# Designing a Minibinder for a Nuclear Transport Factor 2 Family Protein

An aspartate, joined by a second aspartate and a glutamate, formed a distinctive acidic cluster amid the hydrophobic side chains of this site. The target was a nuclear transport factor 2 family protein from Cytophagales, and the binder was an 84-residue helical miniprotein.

Target sequence: MKTTLLILFGLTASLMAISQDEEEAVLEIAKQLFVAMETNDGDLAASLFTEGAQLSTVHKDKEGITRVSSILVEKLVEVFSKEKEQTYSEPIWNERIMIDGDYAVVWVDYAFYLGKEFSHCGVDMFQMVKLEAGWKIFGLTDTRRKSDCTVPEEISATYTK

Starting binder: NEEEEQKERAKARLKEFKDMVNDVIEDDDDFTDEDLEEIDDLFDELEEEVDNNEIDYSDVAEAQSPRGLVIILDFLEDLKKKKK

Modelled complex:
Amino acid sequence: MKTTLLILFGLTASLMAISQDEEEAVLEIAKQLFVAMETNDGDLAASLFTEGAQLSTVHKDKEGITRVSSILVEKLVEVFSKEKEQTYSEPIWNERIMIDGDYAVVWVDYAFYLGKEFSHCGVDMFQMVKLEAGWKIFGLTDTRRKSDCTVPEEISATYTK
Amino acid sequence: NEEEEQKERAKARLKEFKDMVNDVIEDDDDFTDEDLEEIDDLFDELEEEVDNNEIDYSDVAEAQSPRGLVIILDFLEDLKKKKK
């Protein structure tokens, strides 16, 4: 009975450790995208996506109507490499990660900063696939708003200082 | 004066935005001269909005963010499809 219990406990702990490793891996991919954006590294940004990956934004047009805009990542690669007058920073929090084999979803709250100025907030939702080379993003959808953002104080203090 | 300096800063950022859009469309034979003229008209309207204090530097900078670029690039693709 004690030996059987130890074996089951050991197997459970091993499965949790493997799941945590995969969660860290997918979260790191998401974080690397924001590093690439902050450093204007288009090669890094492109390397994080699959071929044919789409970026989508759920937003309101000037009449207040909800729209979805979508474009292929390949259309944006050049802009990630361009130097900006202000640094683009996108801290995240409240990470939620779901993994089913070689498929993952990462859902985060974000705030976007232009230099030291708050710009907008919302949600980023990443769809990822595990390929031979590792996890890659095949879809990224976001929302955006300028109010009701509830940015954690430590993040706000860090990026507006 | 400082208001004029802030408008000039916003216009300089807007020119950077226009240059980025033009870089995207230069390699795409599917854009017609009419499409290019409509894009020029769009940026002329944005410059007028800066002059009229309807948008500021922060608004122009946000339009150049990755999310703003998704919006403008999707608009450019829709522009091509209307003519086909």

All structures and binding outcomes were computed from modelled interfaces, and none was measured.

Initially, the binder's fourth helix lay against the target, with Arg67 in the acidic cluster and Pro66, Leu69, Val70 and Leu73 on nonpolar surfaces. Each round was compared with the parent, the best design up to that point.

## Round 1: Leu73Glu

Leu73Glu underperformed the starting design in silico. In the binder's fourth helix, leucine had packed against target Ile71 and Leu76. Glutamate kept the Ile71 contact, lost Leu76 and formed a salt bridge with target Lys75, while binder Glu77 lost its own bridge to that lysine. Hydrophobic packing was apparently sacrificed for an ion pair that merely replaced another.

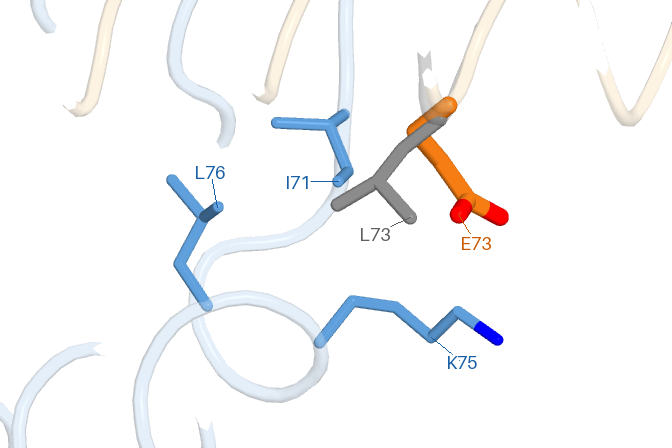
Leu73Glu beside target Ile71, Lys75 and Leu76, with the old side chain gray, the new one orange and target residues blue. In every panel, a dashed line is a polar contact in that particular model; the text follows the consensus of the predictions, so the two can differ.

## Round 2: Ala61Gly/Glu62Ala/Arg67Ile

Ala61Gly/Glu62Ala/Arg67Ile was predicted to be very harmful, leaving no reliable binding pose. In the third helix, Ala61 had touched target Leu114, and Glu62 had paired with target Arg144 and Lys146. Arg67 had formed salt bridges with target Glu90, Asp124 and Asp142, plus hydrogen bonds to Tyr110 and His120. Removing both charges was a plausible cause, though the individual effects could not be separated.

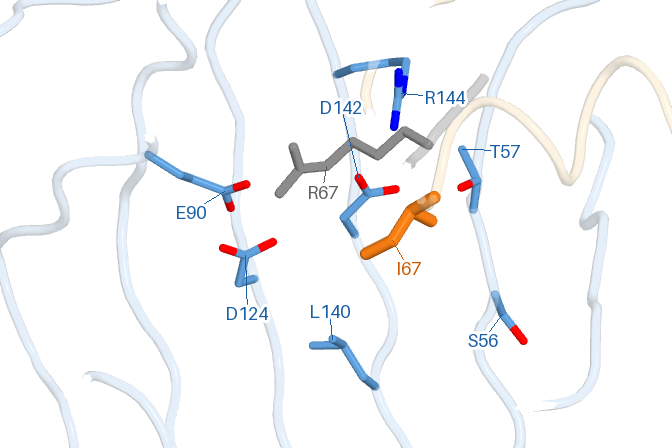
Arg67Ile with nearby target residues, including Glu90, Asp124 and Asp142.

## Round 3: Tyr57Arg

Tyr57Arg was predicted to be harmless, performing about as well as the parent. This third-helix position exchanged a hydrogen bond to target Gln86 for a salt bridge with target Glu117. One polar interaction seemed to compensate for the other, and the parent was retained.

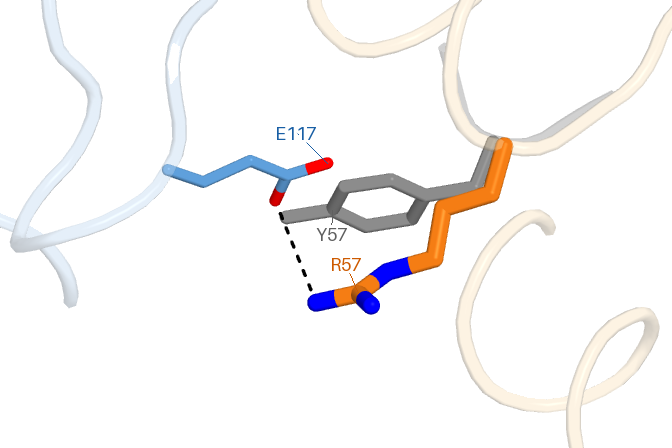
Tyr57Arg near target Glu117, with the old binder superimposed on the new pose.

## Round 4: Glu62Tyr/Arg67Tyr/Ile71Asn

In silico, Glu62Tyr/Arg67Tyr/Ile71Asn underperformed badly, and its placement on the target was uncertain. Tyrosines can form hydrogen bonds but lack the charges that Glu62 and Arg67 had supplied. Binder Ile71, which had packed against target His59, also became polar. Any of these changes could have contributed.

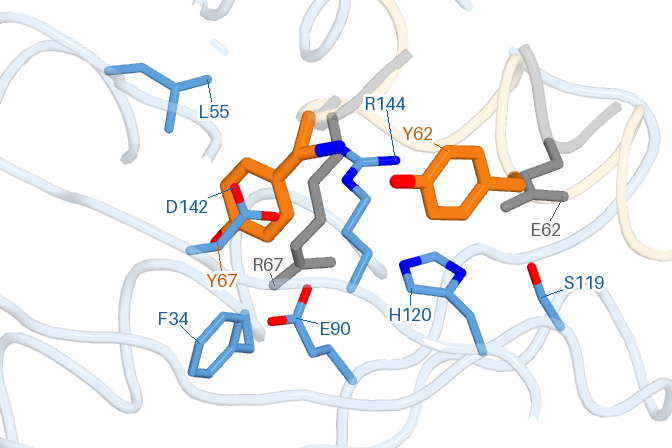
Arg67Tyr and Glu62Tyr among target residues including Glu90, His120, Asp142 and Arg144.

## Round 5: Ser65Phe

Ser65Phe alone was predicted to be severely harmful. The serine sat in the loop before the binder's fourth helix, against target Phe112. No dependable pose emerged with phenylalanine, suggesting that the space was too tight for an aromatic ring.

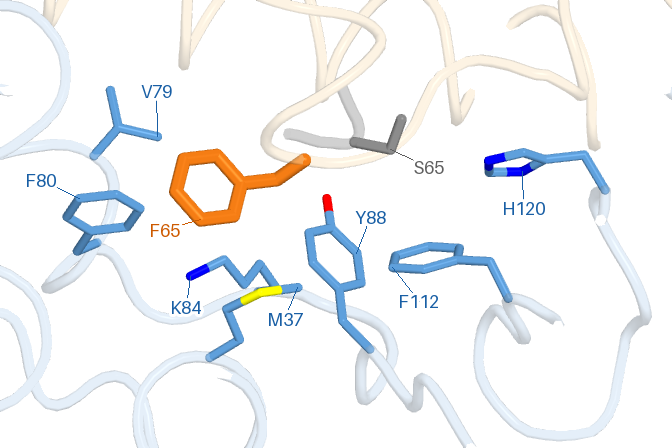
Ser65Phe with target residues including Phe80, Tyr88 and Phe112.

## Round 6: Ala61Lys/Pro66Val

Ala61Lys/Pro66Val outperformed the parent in silico and replaced it. Lys61 kept alanine's contact with target Leu114, reached Glu117, and hydrogen-bonded to the Phe118 backbone and, through its own backbone, to Ser119. Pro66 had packed against target Met37, Phe80, Tyr88 and Phe112, whereas valine only grazed that hydrophobic region. The contacts pointed toward lysine as the source of the gain, but neither substitution was tested alone.

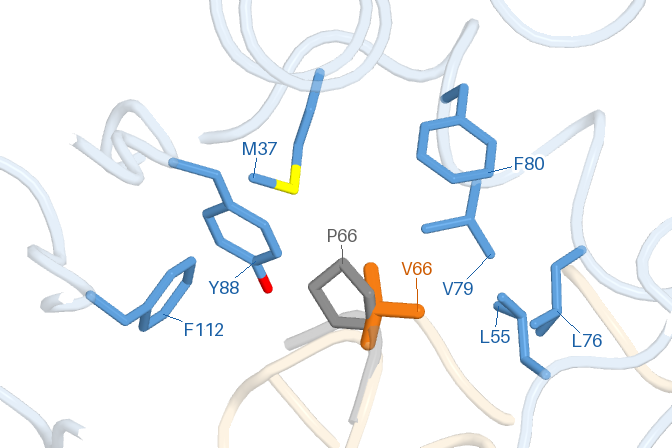
Pro66Val with target residues including Met37, Phe80, Tyr88 and Phe112.

## Round 7: Ser58Leu

Ser58Leu was predicted to be harmful. Serine, in the binder's third helix, had hydrogen-bonded to target Lys146, while leucine merely brushed Lys146 and Phe118. It probably offered too little packing to repay the lost bond.

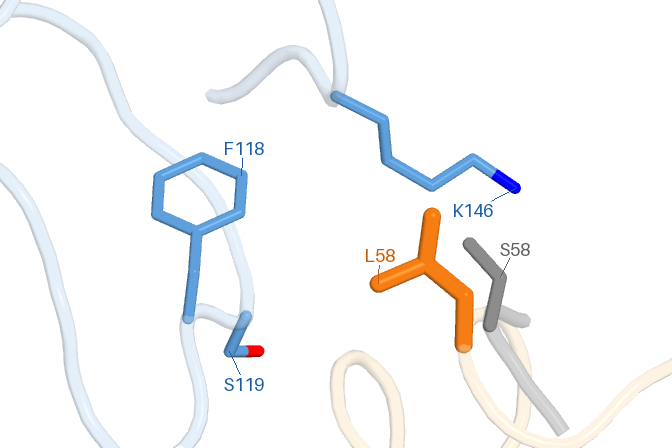
Ser58Leu near target Phe118, Ser119 and Lys146.

## Round 8: Lys61Ser/Arg67Tyr

Lys61Ser/Arg67Tyr greatly underperformed in silico, with no trustworthy pose. Serine lacked lysine's reach along the target strand around Phe118, and tyrosine could not balance the acidic cluster. Since a small residue at 61 had been tolerated in the starting design, losing Arg67 was the likelier cause.

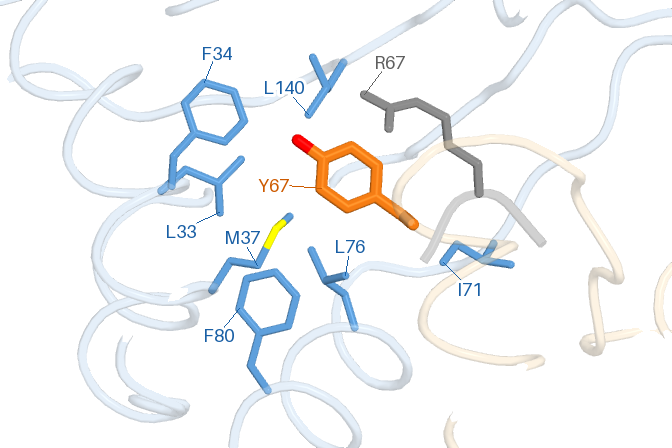
Arg67Tyr with target residues including Phe34, Met37 and Phe80.

## Round 9: Tyr57Phe/Glu62Asn

Tyr57Phe/Glu62Asn was predicted to be highly harmful, and the binder could not be placed with confidence. Phenylalanine lacked the hydroxyl of Tyr57, which in this parent hydrogen-bonded to target Glu117. Asparagine lacked the charge that had paired Glu62 with target Arg144. The earlier tolerance at 57 cast more suspicion on position 62, without settling the matter.

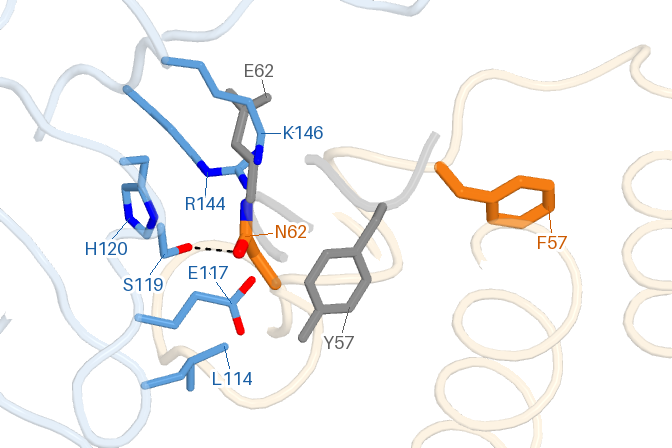
Glu62Asn and Tyr57Phe near target residues including Glu117, His120, Arg144 and Lys146.

## Round 10: Glu62Asp/Val70Ile/Asp74Ser

Glu62Asp/Val70Ile/Asp74Ser underperformed in silico. Asp62 preserved the salt bridge with target Arg144. In the fourth helix, Ile70 kept valine's packing on target Leu55 and Ser69 through Ile71, adding Thr57. Ser74 replaced a hydrogen bond to target Ser69 with one to the Ser70 backbone. These modest contact changes did not explain the decline.

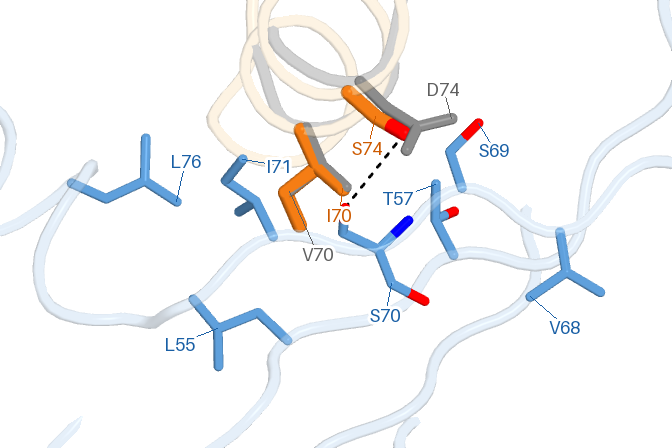
Val70Ile and Asp74Ser with target residues including Leu55, Thr57, Ser69 and Ser70.

## Round 11: Asp30Gly/Glu62Asp/Ser65Ala

The predicted effect of Asp30Gly/Glu62Asp/Ser65Ala was strongly harmful. Glycine removed a salt bridge between a binder loop and target Lys75. Asp62 paired with target Lys146 instead of Arg144, while Ala65 still touched target Phe112. The lost bridge or the shorter acid might have been responsible, and glycine could also have loosened the loop.

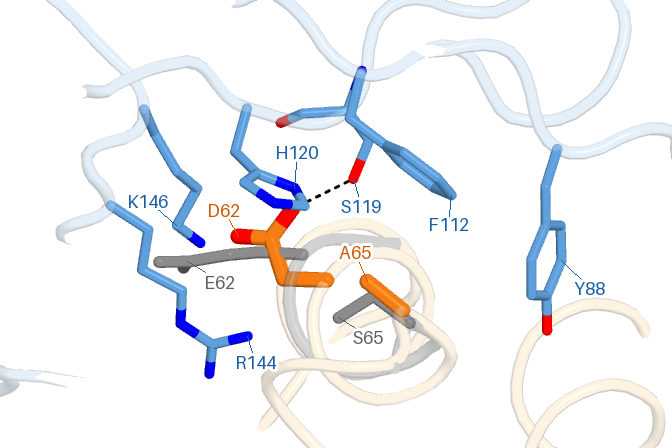
Glu62Asp and Ser65Ala near target residues including Phe112, Arg144 and Lys146.

## Round 12: Gln64Val

Gln64Val was predicted to be helpful and was carried forward. In the loop before the fourth helix, glutamine had packed against target Leu114. Valine contacted both Leu114 and Tyr88, and binder Val66 also settled against Tyr88. A compact nonpolar side chain apparently suited this hydrophobic patch better than a flexible amide.

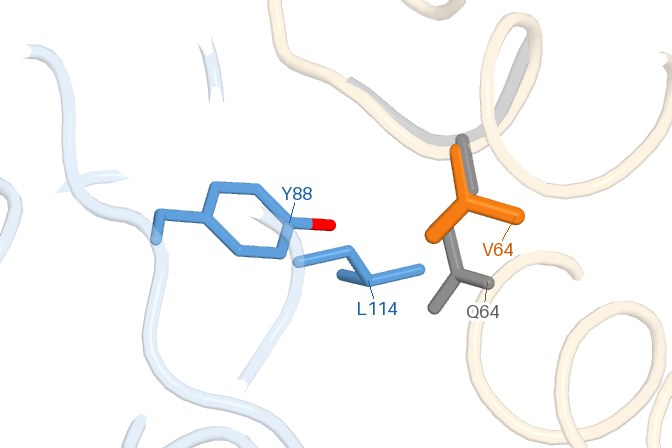
Gln64Val beside target Tyr88 and Leu114.

## Round 13: Met20Trp/Leu73Trp

Met20Trp/Leu73Trp underperformed the new parent in silico. In the first helix, Trp20 retained methionine's contacts with target Val79, Lys82 and Lys84, adding Tyr88 and a hydrogen bond to the Lys82 backbone. Trp73 kept target Ile71 and reached Lys75, whose salt bridge with binder Asp30 disappeared. That loss, or the bulk of the rings, may have outweighed the added contacts.

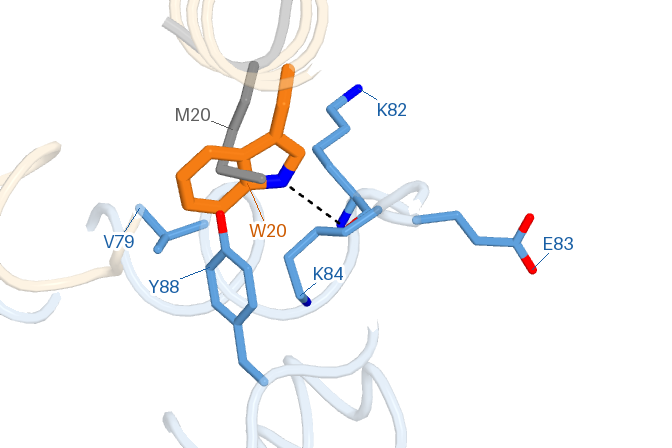
Met20Trp with target residues including Val79, Lys82, Lys84 and Tyr88.

## Round 14: Phe17Met/Asp28Val/Leu73Asn

Phe17Met/Asp28Val/Leu73Asn underperformed by a wide margin in silico. First-helix position 17 lost its faint contact with target Tyr88, while Asn73 still touched target Ile71. Val28 removed a loop salt bridge to target Lys75, and the one from binder Asp30 vanished too. Leaving that lysine without these partners plausibly hurt, although no substitution was isolated.

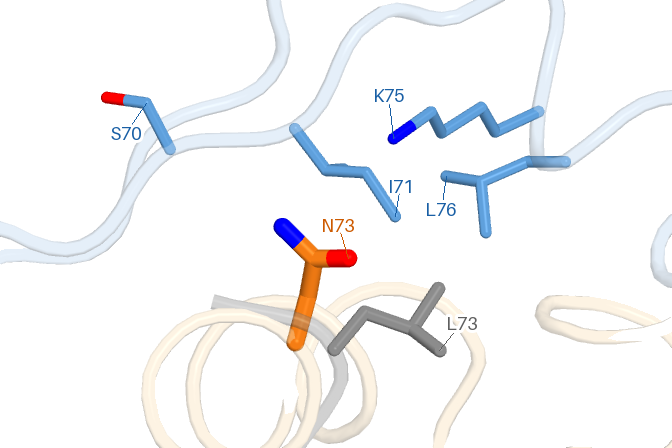
Leu73Asn beside target Ser70, Ile71, Lys75 and Leu76.

## Round 15: Met20Leu/Glu26Ser/Leu69Met

Met20Leu/Glu26Ser/Leu69Met outperformed the parent in silico and was adopted. Leu20 kept target Lys82 and Lys84 but released Val79, which binder Val24 now contacted along with Glu78. Position 26 had no stable target contact before or after, and Met69 packed on target Leu76 and Val79 as leucine had. Repacking along this target helix may have helped, but the contacts singled out no substitution.

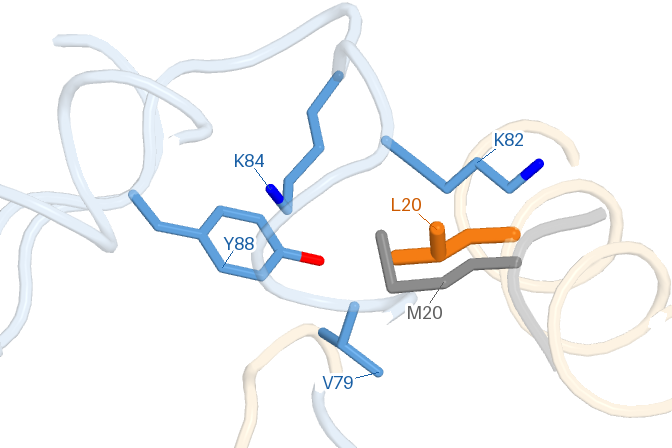
Met20Leu near target Val79, Lys82, Lys84 and Tyr88.

## What the predictions favored

The round 15 design was best overall, far outperforming the start in silico with a confidently modelled interface. It carried Met20Leu/Glu26Ser/Ala61Lys/Gln64Val/Pro66Val/Leu69Met.

Final binder: NEEEEQKERAKARLKEFKDLVNDVISDDDDFTDEDLEEIDDLFDELEEEVDNNEIDYSDVKEAVSVRGMVIILDFLEDLKKKKK

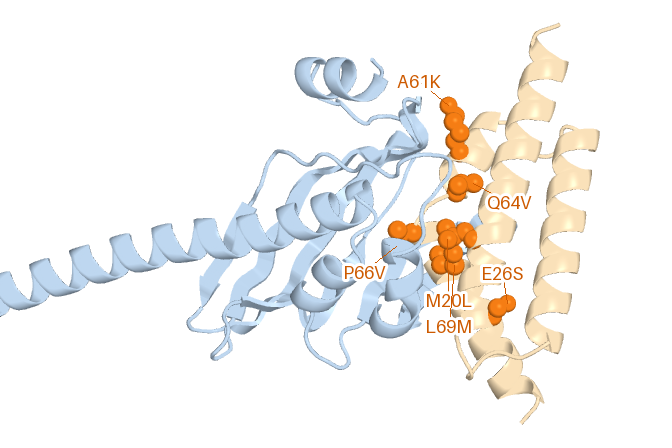
The final complex, with the target pale blue, the binder pale orange and side chains differing from the start as orange spheres.

The predictions favored complementary charges: binder Arg67 against target Glu90, Asp124 and Asp142, Glu62 against target Arg144, and Asp28 and Asp30 against target Lys75. Every design replacing one of these binder residues fared worse, though always with other substitutions present. Binder Lys61 suited the strand around target Glu117, Ser58 supplied a hydrogen bond to target Lys146, and position 57 accepted tyrosine or arginine.

Around these polar contacts, the models preferred moderately sized hydrophobic side chains: Val64 and Val66 against target Tyr88, Met69 and Val70 against target Leu76, Leu73 against target Ile71, and Leu20 against target Lys82 and Lys84. They argued against a bulky ring at binder position 65, leucine at 58 and glutamate at 73, and less conclusively against tryptophans at 20 and 73 or a shortened acid at 62.